# Designing a minibinder against a bacterial acyl-CoA thioesterase

The binder covers a stretch of β-strands and an adjoining loop on a bacterial acyl-CoA thioesterase. The strands mix small hydrophobic side chains with polar ones, while the loop presents a leucine, two asparagines and an arginine. All structures and effects described here come from computational prediction and may not reflect real binding.

Target sequence: MTGARSDGEPTISESRVRVRYAETDQMGVVYHSNYFIWFEVGRVELLRQLGFSYREMEREDGCYIAVVNARCRYKAPARYDDEIVIRTHLKNVRESVVRFKYQAVRVSDRTLLAEAETTHVVTDENLNRRLIPEKYMRAFREAVGRVGPGL

Starting binder, a helical protein of 77 residues: QEYVNFAEAVLESDDVDEALDILKLATIAEKLGVRMTKEEFLEFREVMREFKRKNGIAELTYDQVKALFEEWRRERQ

Here is the predicted structure of the unmutated complex.
């Protein structure tokens, strides 16, 4: 029987945000930079779902996760008082590098507002690169699932 | 005068190693209370690139970035 994919599905975290007035321009449209704040929420929630907290990783293992690249495709505007679900999953993980993918979806009409990717490097407290400890790497590989597409 | 936005400079980098170098620079500049113009940033970025090329390394340590930055600033007085 060809490989079962029961463990092959990526772990997806869903985080809900509601657009605040301060996040919008004079036209009531969300500034694009606010998407990255929402993506951070999603990333933190995903890590917690995997059993980790940022604080514990830092305190117990001296592991820090630094953002080194980000890109986003904006497909439709978000507006004041929209309710948005941020879907977050691990795209891939290798040695010291972790990549996440995000989708921002408006709840009311299920419109895809944005798709994004971020690249992170695991470092020590001085931003010097280090290998991801095996205990985290094991969980990350499982969360990626059987196939993690390339960038 | 346009000052560099370090967060943007990091995110615009296509090279992960250089992105880390820029993050180290941003942290150092913040601790010193120093802002860099875009021209100053581009000049110092080239200093970092040349150091890596000369020494055959892909990534600078925090201490290397700090030492290079302090020397570069001193020479610009």
């Amino acid at each position: 029987m060809t490989g079962a994919r029961s463990d092959g599905e990526p772990t997806i975290s869903e985080s809900r945000v509601r657009v605040r007035y301060a996040e919008t321009d004079q036209m009531g449209v969300v500034y694009h930079s606010n998407y990255f704040i929402w993506f951070e929420v999603g990333r933190v929630e995903l890590l917690r779902q995997l059993g980790f907290s940022y604080r514990e990783m830092e305190r117990e293992d001296g592991c820090y996760i630094a953002v080194v690249n980000a890109r986003c495709r904006y497909k439709a505007p978000a507006r004041y008082d929209d309710e948005i679900v941020i879907r977050t999953h691990l795209k891939n993980v290798r040695e010291s590098v972790v990549r996440f993918k995000y989708q921002a979806v408006r709840v009311s009409d299920r419109t895809l507002l944005a798709e994004a990717e971020t690249t992170h490097v695991v470092t020590d407290e001085n931003l010097n690169r280090r290998l991801i400890p095996e205990k985290y790497m094991r969980a990350f590989r499982e969360a990626v699932g059987r196939v993690g597409p390339g960038l | 005068q346009e000052y560099v936005n370090f967060a943007e400079a990091v995110l615009e980098s296509d090279d992960v190693d250089e992105a880390l170098d820029i993050l180290k620079l941003a942290t150092i500049a913040e601790k010193l209370g120093v802002r860099m113009t875009k021209e100053e940033f581009l000049e110092f970025r080239e200093v970092m690139r040349e150091f890596k090329r000369k020494n055959g390394i892909a990534e600078l340590t925090y201490d290397q970035v700090k030492a290079l930055f302090e020397e570069w600033r001193r020479e610009r007085q």

The target's strands contribute A66 through A70, V97, R99, T119, V121 and T123, and its loop contributes N126 through R129. Below, residues numbered up to 62 belong to the binder and those from 66 upward to the target. Each variant is built from the running best and compared with it, beginning with the starting design.

1. Is predicted binding better after L11Q and L20Y, or not? It is far worse, and the starting design stays. L11, in helix 1, rests against target N69 and A70, while L20, in helix 2, covers V68 and V121. The variant cannot be placed reliably on the target. Glutamine is more polar than leucine and tyrosine is bulkier, so either could spoil a close nonpolar fit.

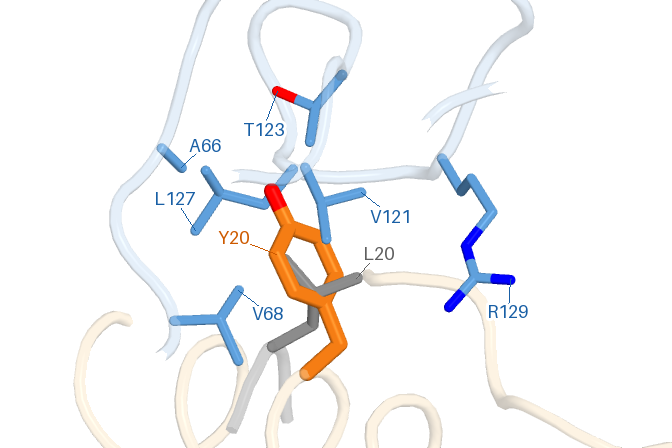
L20Y is shown near target V68, V121 and L127, with the old side chain gray, the new one orange and target residues blue. Dashes in these pictures mark polar contacts in a single prediction; the text counts only contacts that most of the models share.

2. Do A19G and E59T raise, lower or preserve predicted binding? They lower it and are dropped. A19, in helix 2, touches target V68, and E59, in a loop, forms a salt bridge and a backbone hydrogen bond with R129. No dependable new arrangement emerges. Glycine removes a methyl group and can loosen a helix, while threonine lacks glutamate's charge and reach, so both are plausible causes.

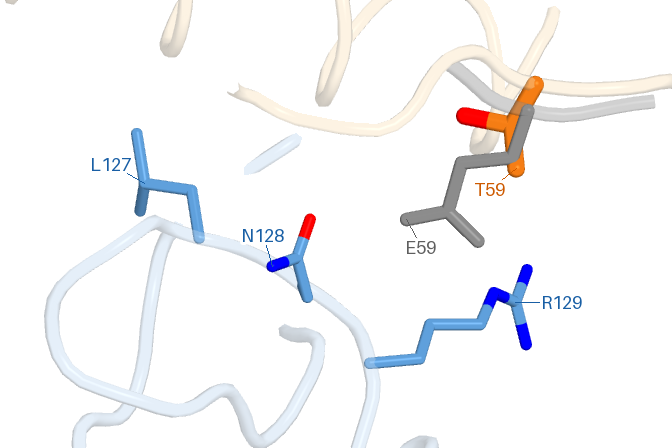
E59T is shown with target L127, N128 and R129.

3. Are V10I and L20Q likely to hurt the interaction? Yes, they are predicted to hurt it badly, and neither is kept. V10, in helix 1, shares target V68 with L20. The variant's position is uncertain, but an amide over V68 and V121 would probably find little to hydrogen-bond with. The larger isoleucine may also contribute.

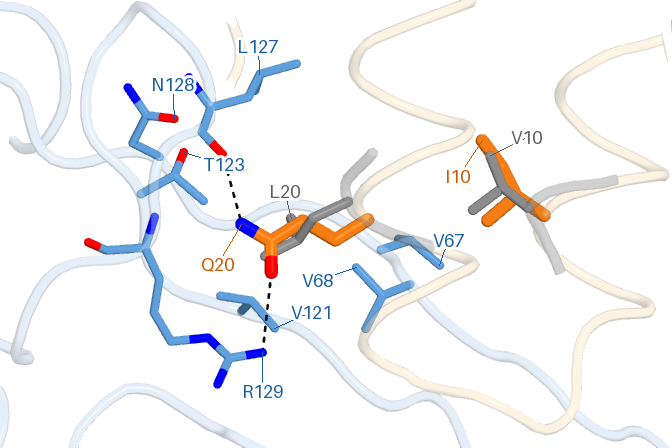
L20Q and V10I are shown with target V67, V68 and V121.

4. Could S13Q and L20S weaken the interaction? Yes, a large loss is predicted, so the starting design remains. The loop residue S13 hydrogen-bonds to target N69 through its backbone, which glutamine could in principle also do. Serine at 20, however, is too short and polar to cover the target's valines as leucine does. That makes L20S the likelier cause, though there is no trustworthy model of the complex to check.

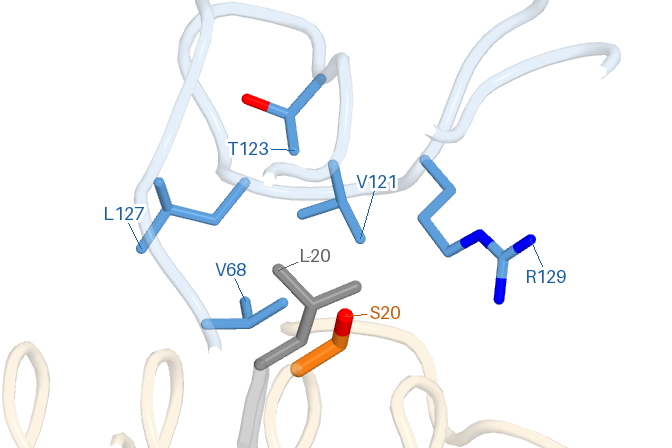
L20S is shown with target V68, V121 and T123.

5. What is the binding consequence of V16E and T61L? Predicted binding is enhanced, and this variant becomes the running best. V16, in helix 2, touches only target V68. Glutamate keeps that contact, extends to V97 and T119, and forms a salt bridge with R99. In the binder's loop, T61 only grazes N128, whereas leucine settles against it, and K24 gains contact with N128 too. The added charge pairing and the closer loop fit may both help.

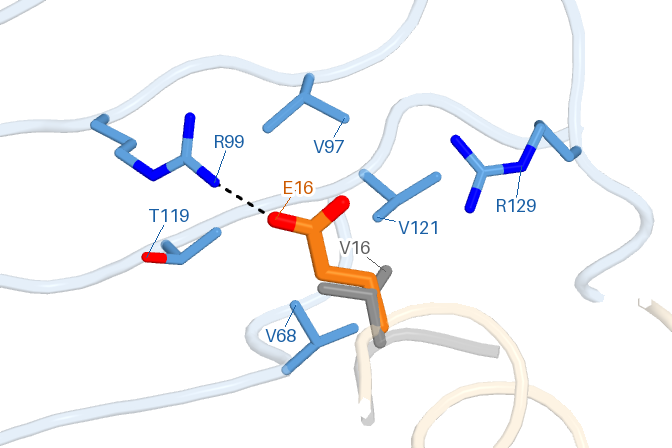
V16E is shown with target V68, V97, R99 and T119.

6. Is predicted binding better after K24N and T27V, or not? It is much worse, and variant 5 stays. K24, in helix 2, lies along target L127 and N128 and hydrogen-bonds to the L127 backbone, while T27 just brushes L127. The variant has no reliable placement. Asparagine is probably too short to reproduce lysine's combination of a long nonpolar stem and a hydrogen-bonding tip.

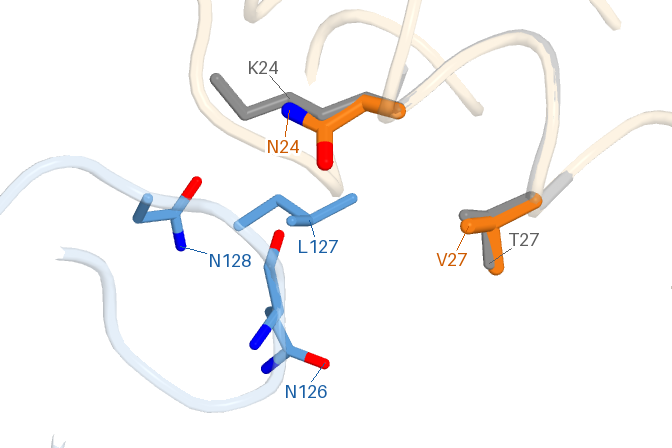
K24N and T27V are overlaid on the earlier design's pose beside target N126, L127 and N128.

7. Do L60T and Y62S raise, lower or preserve predicted binding? They lower it sharply and are discarded. The loop residue L60 hardly meets target N128, but Y62, in helix 4, leans on N126 and uses its backbone to hydrogen-bond with N128. How the variant would sit is unresolved. Losing the aromatic ring seems the larger change at the interface, although L60 may help shape the binder's loop.

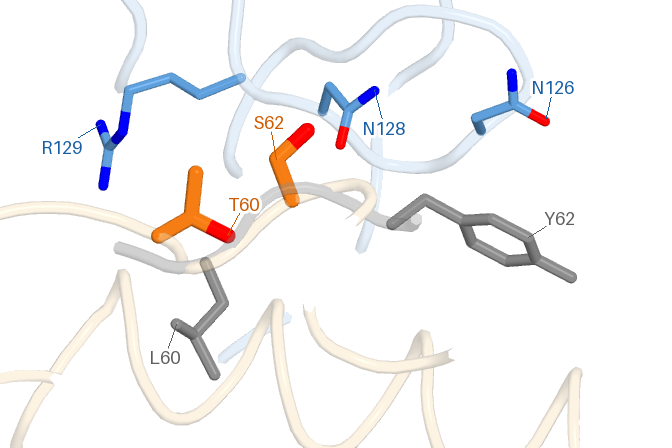
Y62S and L60T are overlaid on the earlier design's pose beside target N126, N128 and R129.

8. Are L23Q and L60N likely to hurt the interaction? Yes, the prediction is weaker, so variant 5 remains. L23, in helix 2, lightly touches target A66, V67 and L127, and glutamine there gains a hydrogen bond to the V67 backbone. N60 stays as marginal to N128 as leucine was. Meanwhile, K24 loses its hydrogen bond to L127, suggesting that a new polar contact can come at the expense of a neighboring one.

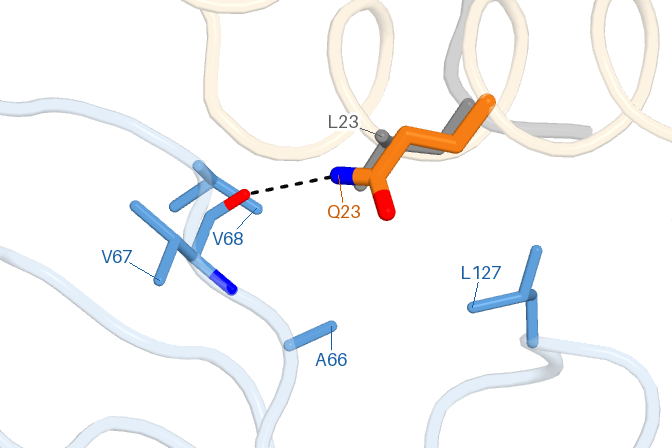
L23Q is shown with target A66, V67, V68 and L127.

9. Could L20E and L60I weaken the interaction? Yes, they are expected to weaken it greatly and are not kept. L60I is a conservative change at a peripheral contact, whereas L20E would put a charge over target V68 and V121. The binder finds no convincing position. Tyrosine, glutamine, serine and glutamate at 20 all accompany large losses, which points to a need for leucine's shape and hydrophobicity, though each comes with a second substitution.

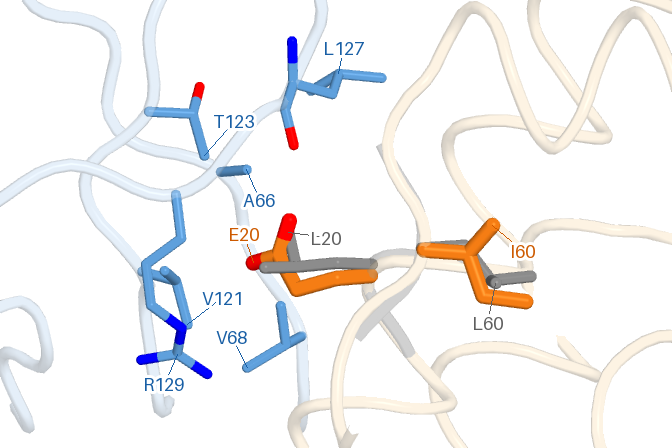
L20E and L60I are overlaid on the earlier design's pose near target V68, V121 and R129.

10. What is the binding consequence of T27A and A29S? Predicted binding improves, making this the running best. Both positions are in helix 2. Alanine at 27 skims target L127 just as threonine does, position 29 has no consistent target contact before or after, and E16 loses its contact with T119. These contacts do not explain the gain, though alanine's greater preference for helices might play a part.

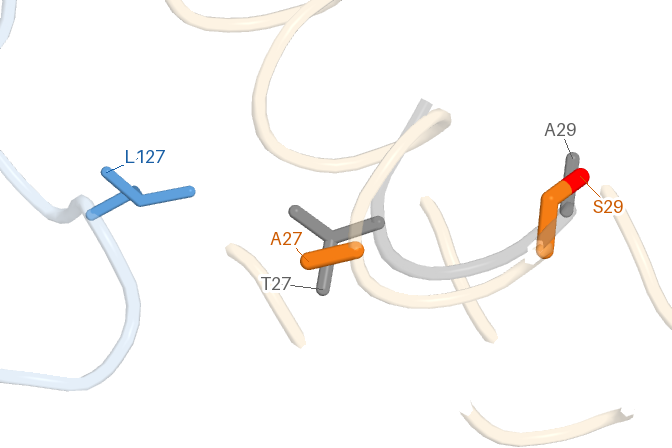
T27A and A29S are shown with target L127.

11. Is predicted binding better after V10I and L61T, or not? It is worse, and variant 10 stays. Isoleucine at 10 meets target V68 as valine does, adding no new partner. Restoring threonine at 61 reduces a firm contact with N128 to a glancing one. This is consistent with leucine being useful at 61, but V10I could share the blame.

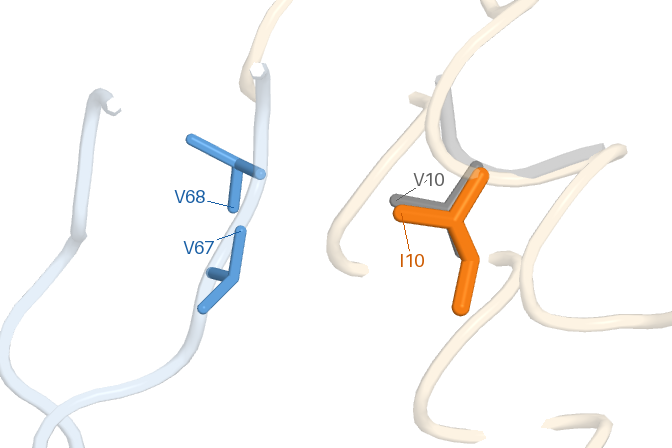
V10I is shown with target V67 and V68.

12. Do E59V and Y62F raise, lower or preserve predicted binding? They lower it severely and are dropped. Phenylalanine retains tyrosine's contact with target N126 and the backbone hydrogen bond to N128. Valine at 59 loses the salt bridge with R129 and any lasting target contact, and L61 no longer rests on N128. The acid may therefore anchor the binder's loop, although a role for tyrosine's hydroxyl cannot be excluded.

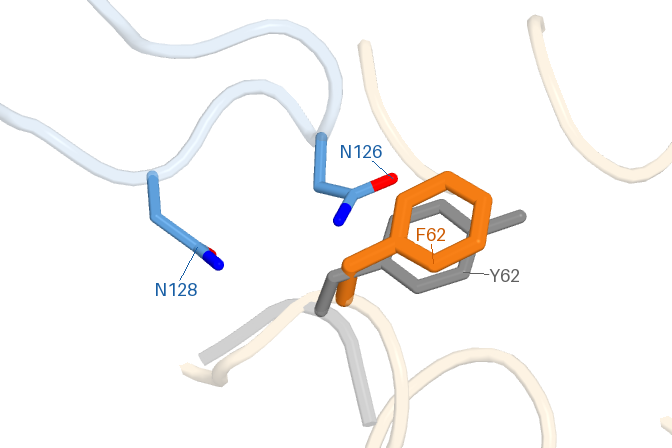
Y62F is shown with target N126 and N128.

13. Are L11Y and L23G likely to hurt the interaction? Yes, predicted binding falls, and variant 10 remains. Tyrosine at 11 keeps target A70 but exchanges N69 for V67. Glycine at 23 gives up leucine's light contacts with A66, V67 and V68, leaving only a faint one with L127. The ring may fit the strand less well, and glycine may leave a gap or soften helix 2.

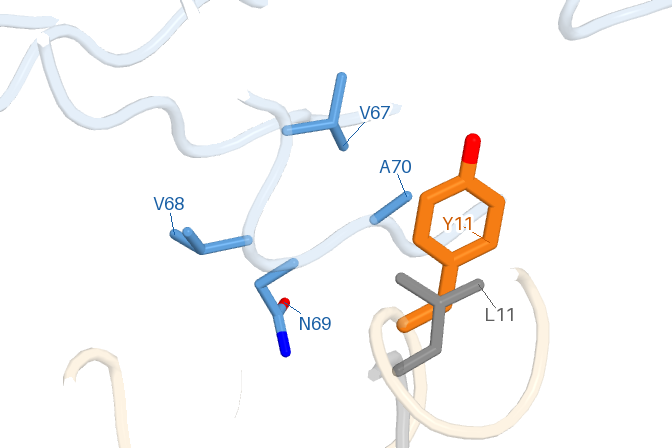
L11Y is shown with target V67, V68, N69 and A70.

14. Could E16A and A19R weaken the interaction? Yes, a steep drop is predicted, and both are discarded. Alanine at 16 cannot form glutamate's salt bridge with target R99. At 19, a long, charged arginine replaces a small group lying against V68. The modelled placement is too uncertain to interpret, but lost charge pairing and crowding are both reasonable explanations.

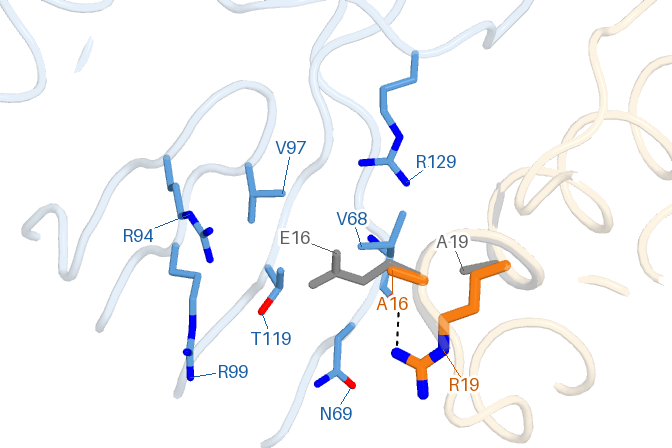
E16A and A19R are shown with target V68, V97 and R99.

15. What is the binding consequence of V10I and L11G? Predicted binding is reduced, so variant 10 stays. I10 maintains the contact with target V68, but glycine has no side chain to replace leucine against N69 and A70. That lost surface is the most visible explanation. Still, every variant containing V10I fares worse, so it cannot be assumed harmless.

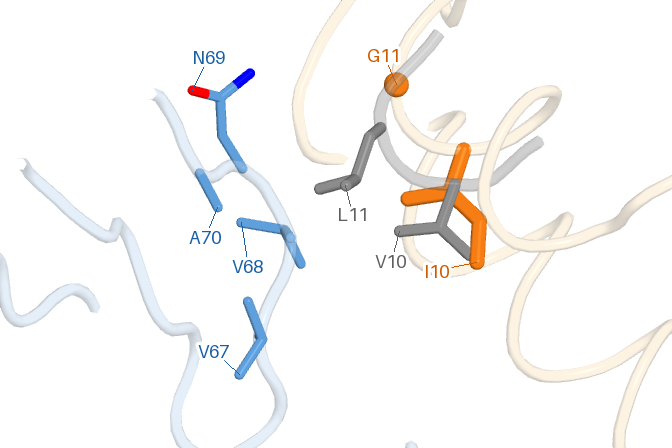
V10I and L11G are shown with target V67, V68, N69 and A70.

16. Is predicted binding better after D17Y and K24W, or not? It is far worse, and neither is kept. D17, in helix 2, forms a salt bridge with target R129 that tyrosine cannot make. Tryptophan at 24 puts a rigid ring where flexible lysine follows L127 and N128 and reaches the L127 backbone. Either bulky residue could obstruct the target's loop, but no clear binding arrangement emerges to tell them apart.

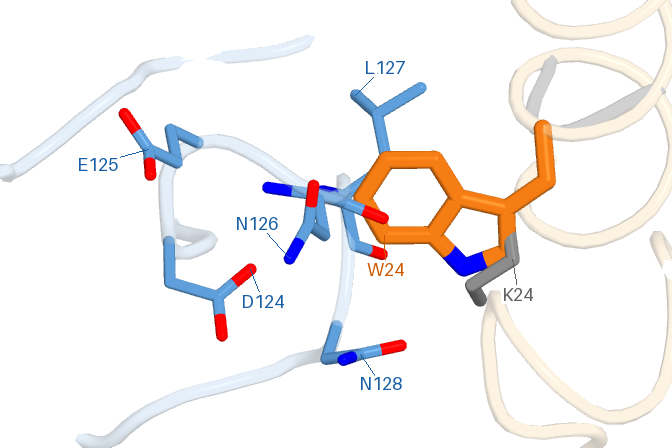
K24W is overlaid on the earlier design's pose beside target D124 through N128.

17. Do A19R and L23V raise, lower or preserve predicted binding? They lower it greatly, leaving variant 10 in place. A19 touches target V68, and L23 lightly meets A66 through V68 and L127. The variant cannot be positioned with any certainty. A second large loss involving A19R suggests there is little room beside V68, although the shorter, branched valine could also disturb helix 2.

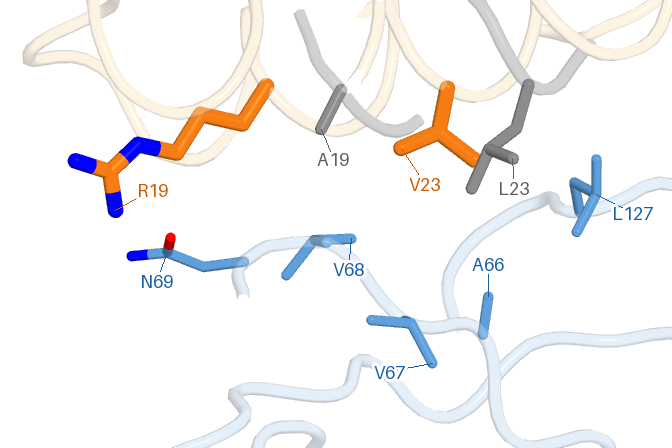
L23V and A19R are shown with target A66 through N69 and L127.

18. Are S13A and D17G likely to hurt the interaction? No, they are predicted to help, and this variant becomes the running best. S13 no longer has a persistent target contact by this stage, and alanine adds none. Glycine at 17 gives up the salt bridge with target R129, yet in this design E16 pairs with R129 as well as R99, and L20 also touches R129. Removing aspartate may let the arginine settle among other partners, though the separate effects of the two substitutions are unknown.

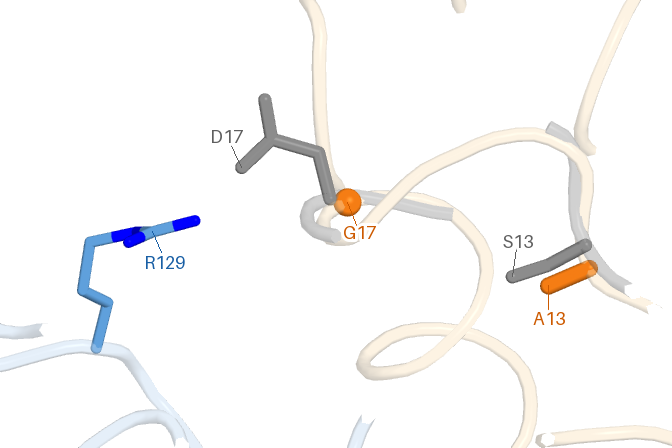
D17G and S13A are shown with target R129.

19. Could K24L and E59M weaken the interaction? Yes, they are expected to weaken it greatly, so variant 18 stays. Leucine lacks the amine with which K24 can hydrogen-bond to the target's L127 backbone. Methionine might lie along R129 as E59 does, but it cannot form the salt bridge. With no credible model of the complex, the inference is that nonpolar bulk alone does not satisfy this loop.

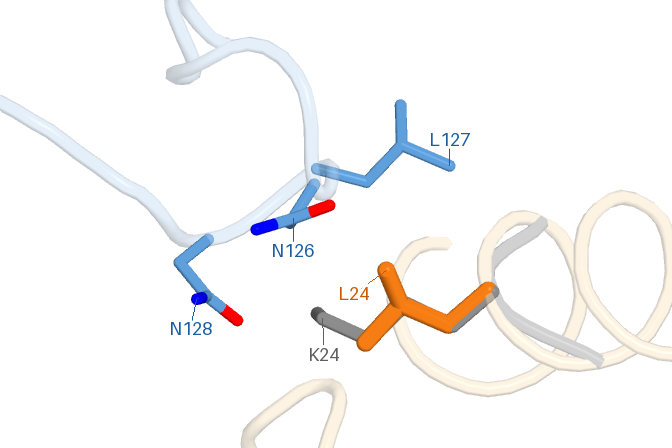
K24L is overlaid on the earlier design's pose beside target N126, L127 and N128.

The overall best is variant 18, which carries S13A, V16E, D17G, T27A, A29S and T61L. Its interface is modelled with confidence, and its predicted binding is far better than that of the starting design.

Final sequence: QEYVNFAEAVLEADDEGEALDILKLAAISEKLGVRMTKEEFLEFREVMREFKRKNGIAELLYDQVKALFEEWRRERQ

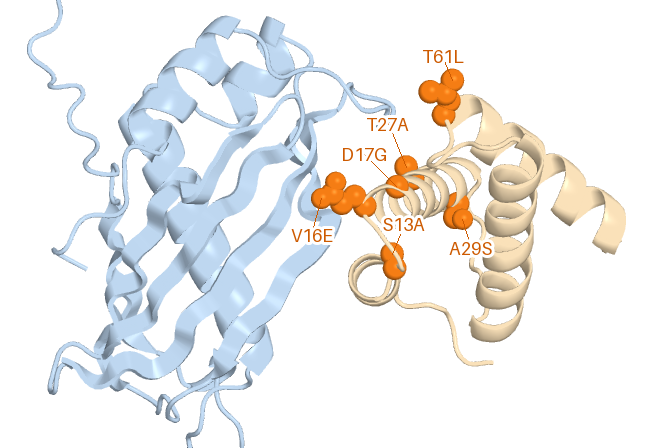
The whole final complex is shown with the target pale blue, the binder pale orange and side chains that differ from the start as orange spheres.

What does this target want from a binder? On the strands, the predictions favor closely fitting nonpolar side chains: leucine at 20 over target V68 and V121, a small alanine at 19 beside V68, and leucine at 11 against N69 and A70. They also favor glutamate at 16, which can lie across V68 while reaching R99 and R129.

Along the target's loop, they favor lysine at 24 for the L127 backbone, glutamate at 59 for R129, leucine at 61 against N128, and tyrosine at 62 against N126. The salt bridge from position 17 appears dispensable.

The predictions disfavor polar or aromatic replacements at 20, arginine at 19, loss of the lysine at 24 or the acid at 59, and stripping the leucines at 11 and 23 down to glycine. Because all substitutions come in pairs, each preference is an inference from the contacts and from patterns across variants.